A binder for this site on an HxlR family transcriptional regulator has to grip a mostly helical surface where glutamines and charges of both signs lie among a few nonpolar side chains. Polar groups that lose their water need new partners, and the hydrocarbon beside them needs a close fit.

The target sequence is: MKRMPTSCPAEITLHVIGERWKVVIPWFLLQKTMRFSDLLHSMNGITQKMLTQQLKELERDRIVHRTVYPQVPPKVEYSLTPLGRSLEPIVEAMHRWGD

The starting antibody Fv is: VH: EVQLVESGGGLVQPGGSLRLSCAASGFTFSNYAMNWVRQAPGKGLEWVGEILDSIGGYTTHYAESVKGRFTISRDDSKNSLYLQMNSLKTEDTAVYYCARLSDYFPYISGGDYEMPPWGQGTTVTVSS VL: DIVMTQTPLSLSVTPGQPASISCKSSQSLRFGGDATTLNWVLQKPGQSPQRLIYEVSNRDSGVPDRFSGSGSGTDFTLKISRVEAEDVGVYYCMQELILYTFGQGTKLEIK

Computed backbone of the complex, before any changes:
Amino acid sequence: MKRMPTSCPAEITLHVIGERWKVVIPWFLLQKTMRFSDLLHSMNGITQKMLTQQLKELERDRIVHRTVYPQVPPKVEYSLTPLGRSLEPIVEAMHRWGD
Amino acid sequence: EVQLVESGGGLVQPGGSLRLSCAASGFTFSNYAMNWVRQAPGKGLEWVGEILDSIGGYTTHYAESVKGRFTISRDDSKNSLYLQMNSLKTEDTAVYYCARLSDYFPYISGGDYEMPPWGQGTTVTVSS
Amino acid sequence: DIVMTQTPLSLSVTPGQPASISCKSSQSLRFGGDATTLNWVLQKPGQSPQRLIYEVSNRDSGVPDRFSGSGSGTDFTLKISRVEAEDVGVYYCMQELILYTFGQGTKLEIK
Repeated sequence: MKRMPTSCPAEITLHVIGERWKVVIPWFLLQKTMRFSDLLHSMNGITQKMLTQQLKELERDRIVHRTVYPQVPPKVEYSLTPLGRSLEPIVEAMHRWGD
Repeated sequence: EVQLVESGGGLVQPGGSLRLSCAASGFTFSNYAMNWVRQAPGKGLEWVGEILDSIGGYTTHYAESVKGRFTISRDDSKNSLYLQMNSLKTEDTAVYYCARLSDYFPYISGGDYEMPPWGQGTTVTVSS
Repeated sequence: DIVMTQTPLSLSVTPGQPASISCKSSQSLRFGGDATTLNWVLQKPGQSPQRLIYEVSNRDSGVPDRFSGSGSGTDFTLKISRVEAEDVGVYYCMQELILYTFGQGTKLEIK
């Protein structure tokens, strides 16, 4: 990545959502809480391995919340945190432009 | 105890076929992608192929050296992984391991982490 | 395909001395924003392979802390600070960015 000559506040945003999947995943989670398979089947061209890594990174960055329900077998769901929901105007604008 | 046990190896002539099996126990087999890895006598490890779990649609991928000749399948109700080998060549002579190479599925499934297991291997000899 | 190149292919070490194994990939192994898909696998004599280190530097359970991994991008190193007799075997680096590829292996022996 080329070094930028000045620090821009938008670079903080790009650090969080600067990869294509980092915008697409929150867009789907704005619609509803989803399981891994729901996300995987909604997203063309992503592998299980890549989706796993993207979700781990979004969870670490506090955009996505992973809920593990204590049952047998365990149930795992993904949703947006309050911070993740605050990205809605940006994510929606990107979605509208791509229409 | 997490365990993978291969079987079905043997001596076969070039052009022949052989079917390997791998029995899994001690973990929820259906949650994991599974792999075959081989090792020719005195040589290093060579990845052969993978099969994903049901969430991944049981998608298979193969090394170029075996594509079109080998087929990986699984039966989750029997905790079993299979390798069908057709049109065998002398260069397919190797010990064949079943293995779990990735550990991303505990994140998906909510299951506990387990050391990714390898089986003990089964020997395939392709010779005239 | 991603090619993995190990050096040396054979290493003979006096017990208690350090050992170092290099692994180079034909392309960067960065995956997602902050992961690098480089693992180390050990095959002891007469045994099946077993993963030793994942994602460059993370030791698997039960791996002694004398083993350490480092590197980034295309250049990776496995170090053993003080080689012991049970460390003999063949060490492989393995990439899992695009399917799987092993290096050629480095045979570690005791002098």

Every structure and outcome here is computed, with no experimental confirmation. Binder residues are marked HC (heavy chain) or LC (light chain), and unmarked residues belong to the target. Numbering is sequential along each chain.

Round 1 changes HC tyrosine 107 to glycine. The tyrosine lies against Thr52, Leu55, Lys56, Arg66 and Tyr78, and hydrogen-bonds to Glu59, the Leu55 backbone and, through its own backbone, Arg66. The predicted interface is likely worse than that of the starting design. No reliable pose emerges, plausibly because glycine gives up every contact of the ring and hydroxyl.

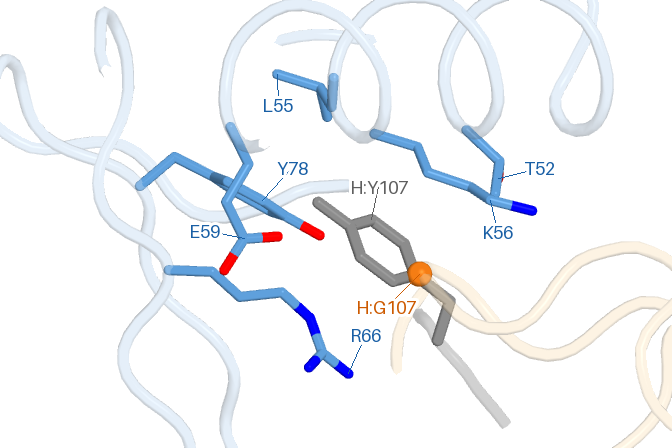
HC tyrosine 107 (old side chain, gray) to glycine (new, orange), with target Thr52, Leu55, Lys56, Glu59, Arg66 and Tyr78 in blue. Throughout, dashed lines are the polar contacts of just the one model drawn; the text goes by what most predictions agree on, which may be fewer bonds.

Round 2 changes HC phenylalanine 105, which has no stable target contact, to tryptophan. This form is predicted to grip less tightly than the start. Its placement is uncertain, so contacts cannot explain the loss.

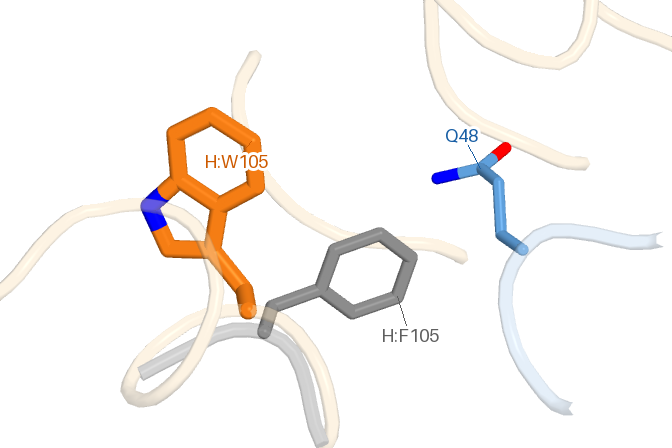
HC phenylalanine 105 to tryptophan, with target Gln48.

Round 3 changes HC leucine 52, which grazes Gln48, to phenylalanine. The variant is modelled to associate less readily than the start. It has no dependable pose; the rigid ring may fit this loop poorly.

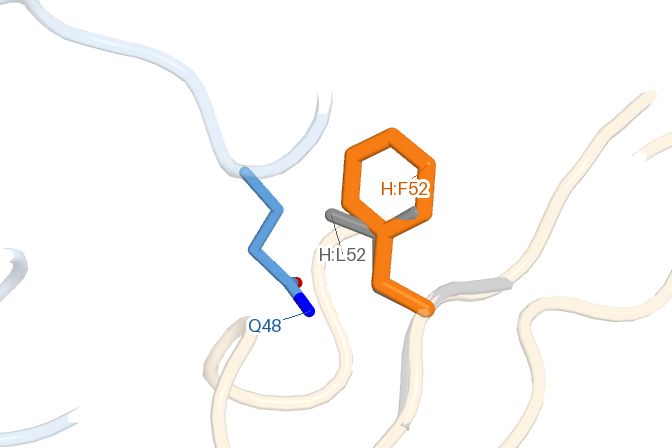
HC leucine 52 to phenylalanine, overlaid on the earlier pose, with target Gln48.

Round 4 combines HC tyrosine 107 to aspartate with HC isoleucine 108 to tyrosine, replacing the ring beside Leu55 and Tyr78 and the side chain resting on Phe36. Predicted affinity probably sinks below that of the start. The pose is unresolved, and neither change can be blamed alone.

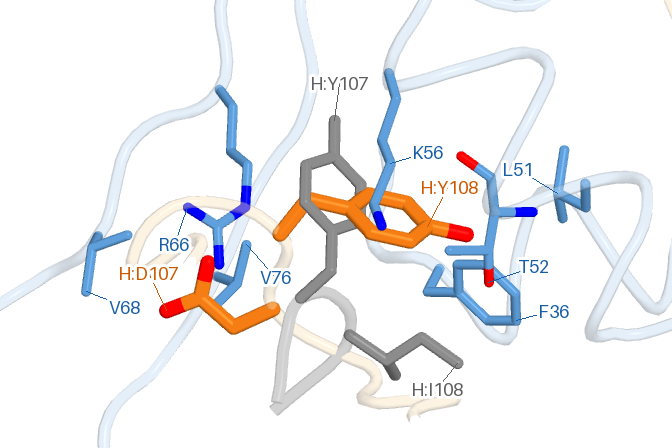
HC tyrosine 107 to aspartate and HC isoleucine 108 to tyrosine, overlaid on the earlier pose, with target Phe36, Thr52, Lys56 and Arg66.

Round 5 changes only HC isoleucine 108, the partner of Phe36, to leucine. The computed interface is likely poorer than the starting one. No trustworthy pose results, but since the two residues are isomers, shape may matter here.

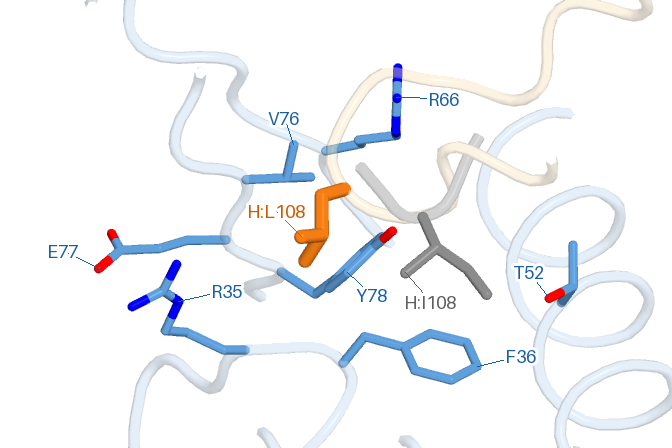
HC isoleucine 108 to leucine, overlaid on the earlier pose, with target Phe36, Thr52, Arg66 and Tyr78.

Round 6 changes LC threonine 37, which makes no lasting target contact, to phenylalanine. This form is predicted to grip far more tightly and becomes the best design so far. The ring settles against Lys49 and Gln53, probably filling space along their hydrocarbon stems that threonine cannot reach.

Elsewhere, LC Phe31 gains contact with Gln54, LC Ala35 meets Gln53, and the HC Ile55 backbone hydrogen-bonds to His41. The bond from HC Tyr107 to Leu55 goes, as does the packing of LC Phe31 with Lys49 and of LC Asp34 with Glu57.

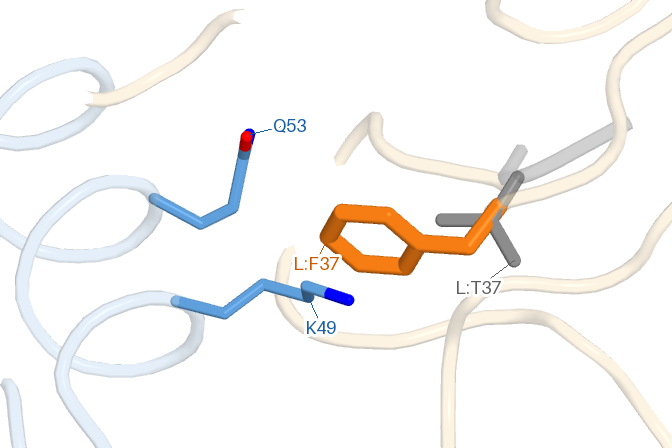
LC threonine 37 to phenylalanine, with target Lys49 and Gln53.

Round 7 changes LC tyrosine 100, which brushes Lys49, to tryptophan. The variant is expected to associate far less readily than the best design so far. The indole finds no consistent partner, and the LC Gly33 backbone loses a hydrogen bond to Glu19, suggesting a disturbance that spreads between loops.

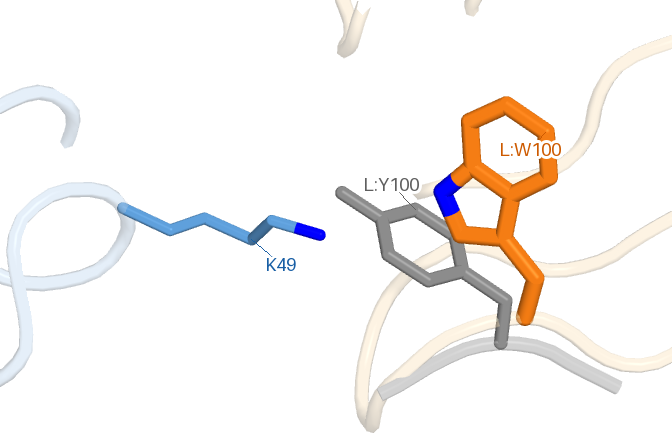
LC tyrosine 100 to tryptophan, with target Lys49.

Round 8 changes the same LC tyrosine 100, at the fringe of Lys49, to aspartate. Predicted affinity falls far below the best design so far. The aspartate forms no salt bridge or other stable target contact, although LC Glu96 now packs against Lys49. The tyrosine may serve mainly to support the binder's own loops.

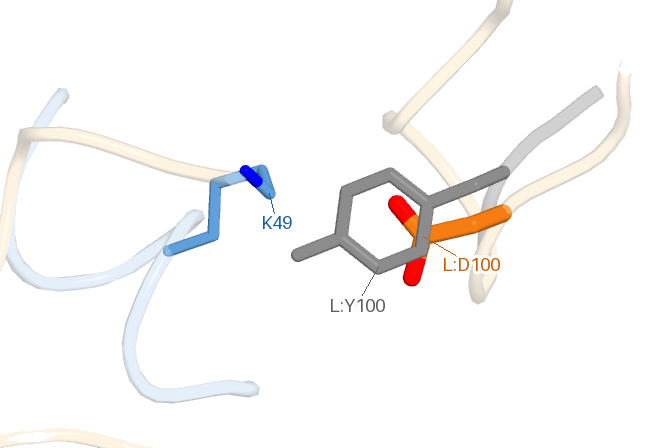
LC tyrosine 100 to aspartate, with target Lys49.

Round 9 changes LC leucine 97, also in faint contact with Lys49, to tyrosine. The modelled interface is likely worse than that of the best design so far. The tyrosine keeps no hold on the target, and so small a difference in contacts leaves the cause unclear.

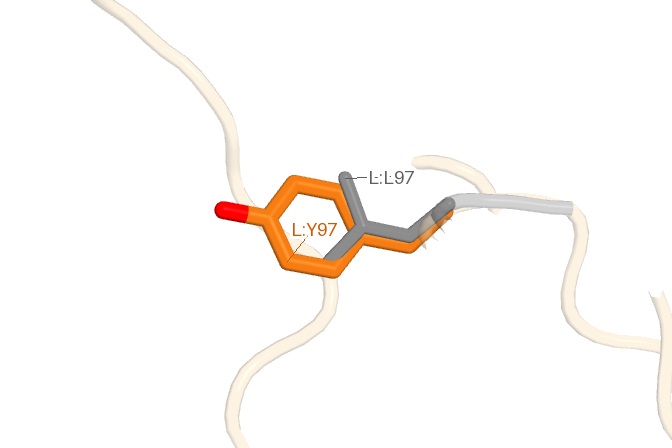
LC leucine 97 to tyrosine, with no target residue near enough to draw.

Round 10 changes HC glycine 56, now only skimming Gln48, to glutamine. This form is predicted to grip far less tightly. The glutamine also just skims Gln48, while neighboring HC Ile55 loses its Ser37 contact and its His41 hydrogen bond; LC Glu96 gains packing with Lys49. Glycine may permit a backbone turn that holds HC Ile55 in place.

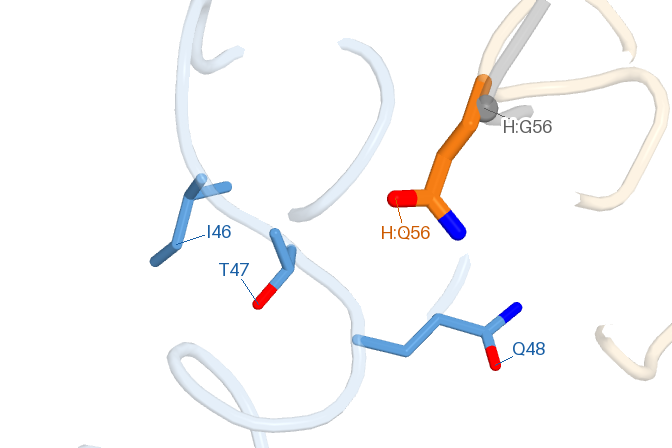
HC glycine 56 to glutamine, the old binder overlaid on the new pose, with target Ile46, Thr47 and Gln48.

Round 11 changes LC glycine 33, whose backbone hydrogen-bonds to Glu19 and Glu57, to arginine. The variant is modelled to associate more readily, and the change is carried forward. Arginine keeps both bonds, lies against His15, hydrogen-bonds to that residue's backbone and forms a salt bridge with Asp61. These additions apparently outweigh repulsion from nearby Lys22 and Arg60.

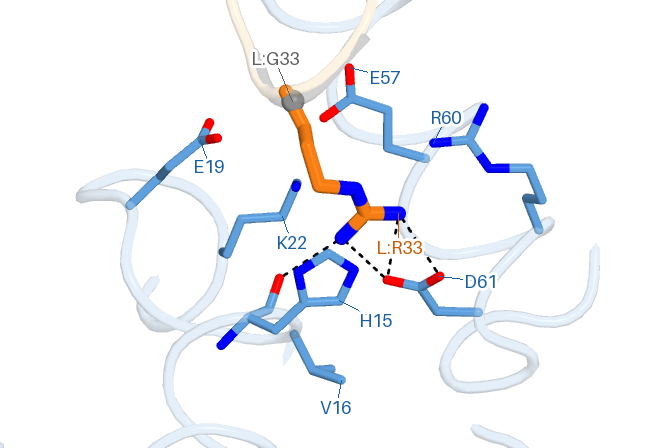
LC glycine 33 to arginine, with target His15, Glu19, Lys22, Glu57, Arg60 and Asp61.

Round 12 changes HC serine 109, at the edge of Pro74 and Val76, to phenylalanine. Predicted affinity probably stays level with the best design so far, and serine remains. The ring meets the same two residues just as lightly, so it presumably buries little extra surface.

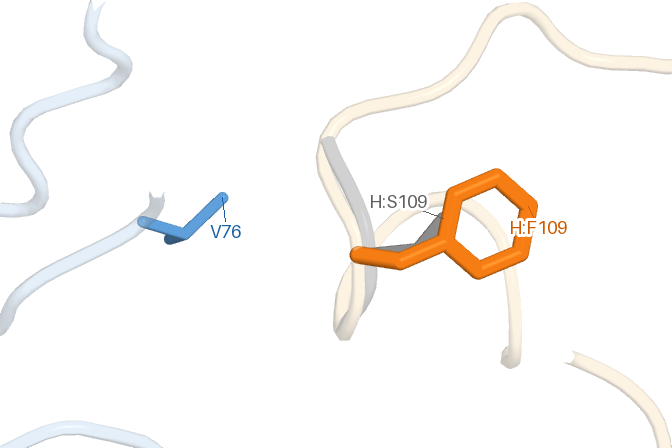
HC serine 109 to phenylalanine, with target Val76.

Round 13 changes HC serine 109, still bordering Pro74 and Val76, to valine. The computed interface is likely far worse than that of the best design so far. Valine grazes those two and Val68, which does not explain the drop. Since the larger phenylalanine is tolerated, branching next to the backbone may be the difficulty.

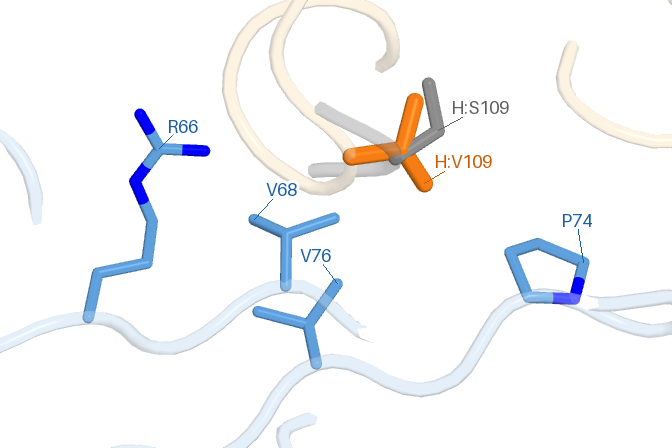
HC serine 109 to valine, the old binder overlaid on the new pose, with target Arg66, Val68, Pro74 and Val76.

Round 14 changes HC tyrosine 107 to leucine. The tyrosine still sits among Thr52, Leu55, Lys56, Arg66 and Tyr78 and bonds to Glu59. The leucine form is predicted to grip far less tightly. It keeps the backbone bond to Arg66 but moves onto Pro74 and Val76, and the pose shifts. Despite some new contacts, HC Asp53 loses its bond to Gln48 and HC Ile55 leaves Ser37 and His41. Hydrophobicity alone seems unable to replace a flat ring tipped with a hydroxyl.

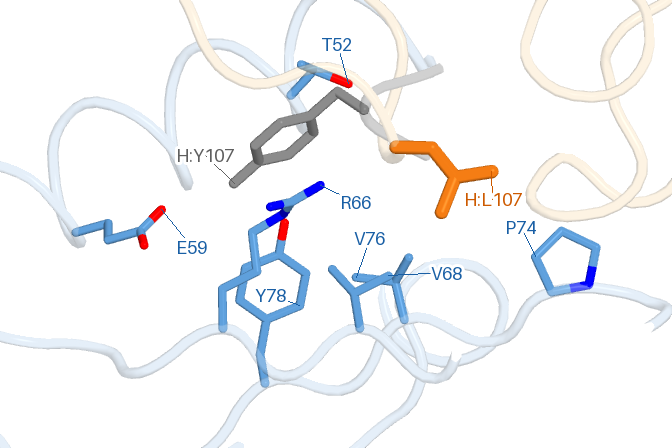
HC tyrosine 107 to leucine, with target Thr52, Glu59, Arg66, Pro74, Val76 and Tyr78.

Round 15 changes HC isoleucine 108, resting on Phe36, to valine. The variant is expected to associate far less readily than the best design so far. Valine still reaches Phe36, and hydrogen bonds return from HC Gly56 to Gln48 and from HC Tyr107 to Leu55, so the contacts do not account for the loss. Taken with leucine, the result suggests that isoleucine's exact length and shape matter.

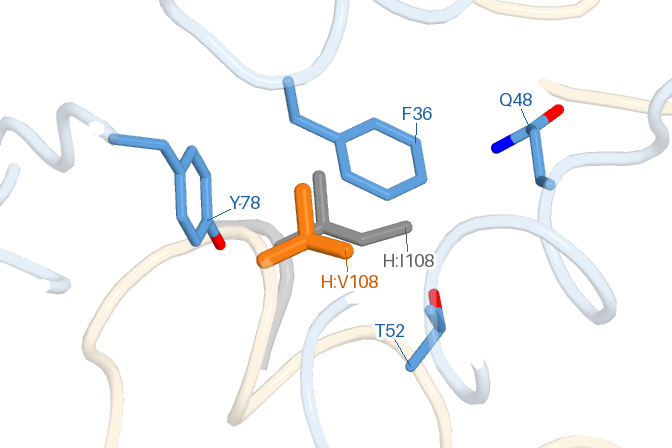
HC isoleucine 108 to valine, with target Phe36, Gln48, Thr52 and Tyr78.

Round 16 pairs HC leucine 52 to glutamate with HC aspartate 53 to asparagine. The leucine brushes Gln48, and the aspartate hydrogen-bonds to it. Predicted affinity probably rises above the best design so far, and both changes are kept. Each new residue repeats its predecessor's contact, while HC Ile55 gains packing against Gln48. Moving the negative charge by one position may settle the loop, but the two contributions cannot be separated.

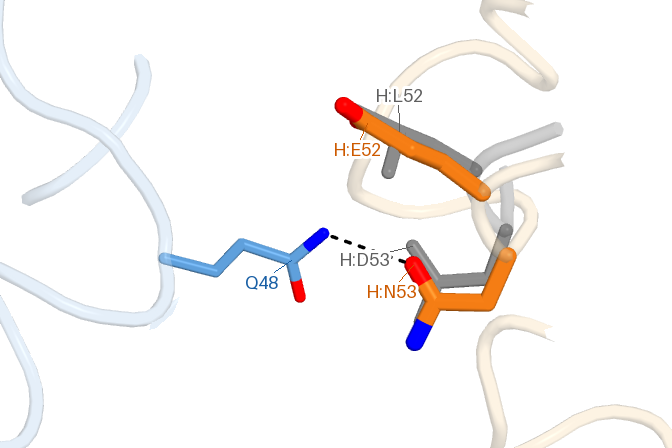
HC leucine 52 to glutamate and HC aspartate 53 to asparagine, with target Gln48.

Round 17 changes HC alanine 33, which has no regular target partner, to serine. The predicted interface is about equal to that of the best design so far, so alanine stays. Serine just reaches Gln48 while HC Ile108 loses its packing there, perhaps an even trade.

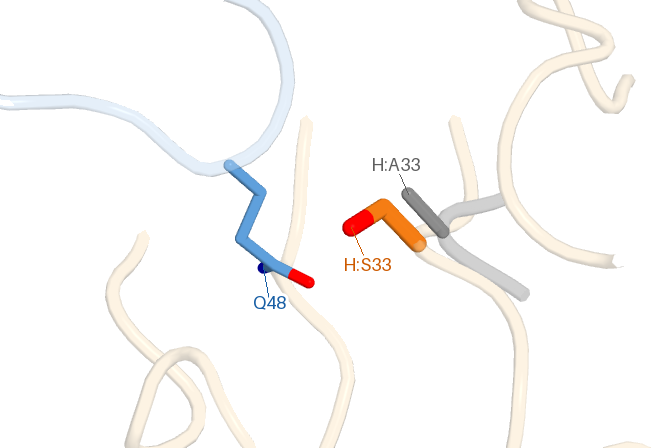
HC alanine 33 to serine, with target Gln48.

Round 18 changes LC tyrosine 100, lightly touching Lys49, to arginine. This form is predicted to grip less tightly and is set aside. Arginine puts a positive charge near Lys49, which may add repulsion. Neutral and acidic replacements also lose ground, however, so the missing tyrosine is the likelier common cause.

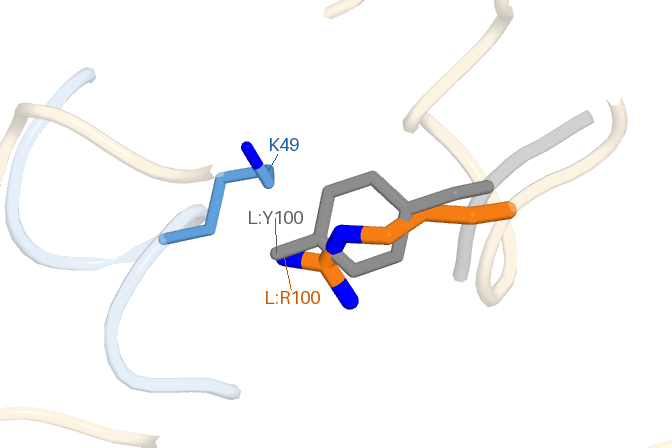
LC tyrosine 100 to arginine, with target Lys49.

The best design overall comes from round 16 and carries LC threonine 37 to phenylalanine, LC glycine 33 to arginine, HC leucine 52 to glutamate and HC aspartate 53 to asparagine. Its interface is confidently predicted and ranks far above the start.

Its sequence is: VH: EVQLVESGGGLVQPGGSLRLSCAASGFTFSNYAMNWVRQAPGKGLEWVGEIENSIGGYTTHYAESVKGRFTISRDDSKNSLYLQMNSLKTEDTAVYYCARLSDYFPYISGGDYEMPPWGQGTTVTVSS VL: DIVMTQTPLSLSVTPGQPASISCKSSQSLRFGRDATFLNWVLQKPGQSPQRLIYEVSNRDSGVPDRFSGSGSGTDFTLKISRVEAEDVGVYYCMQELILYTFGQGTKLEIK

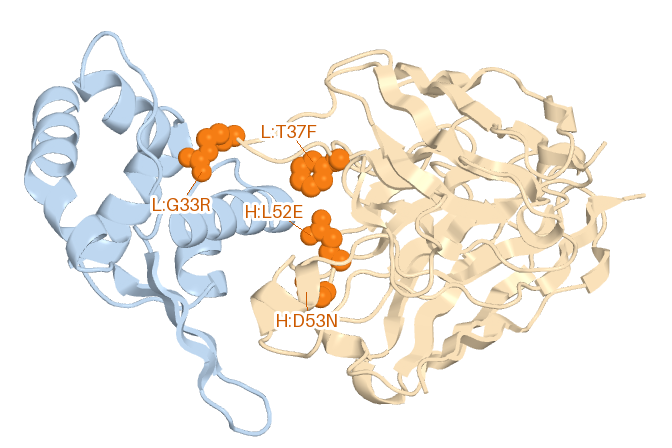
The whole final complex, with the target pale blue, the binder pale orange and side chains that differ from the start as orange spheres.

For this target, the predictions favor aromatic rings laid against the hydrocarbon parts of polar side chains. That means LC Phe37 on Lys49, LC Phe31 across Met50, Gln53 and Gln54, and HC Tyr104 over Gln48, Lys49 and Thr52. At HC 107 they favor tyrosine, which combines broad packing with a bond to Glu59, and at HC 108 isoleucine against Phe36.

Around these they favor matched polar partners: salt bridges from LC Arg33 to Asp61, LC Asp34 to Arg60 and LC Glu96 to Lys49, and a hydrogen bond to Gln48 from HC Asn53, accompanied by HC Glu52.

They disfavor removing the ring at HC 107, even close substitutes at HC 108, and valine at HC 109, along with phenylalanine at HC 52, tryptophan at HC 105 and tyrosine at LC 97. They also favor keeping HC Gly56 and LC Tyr100, where slight contact with the target does not make a position free to change.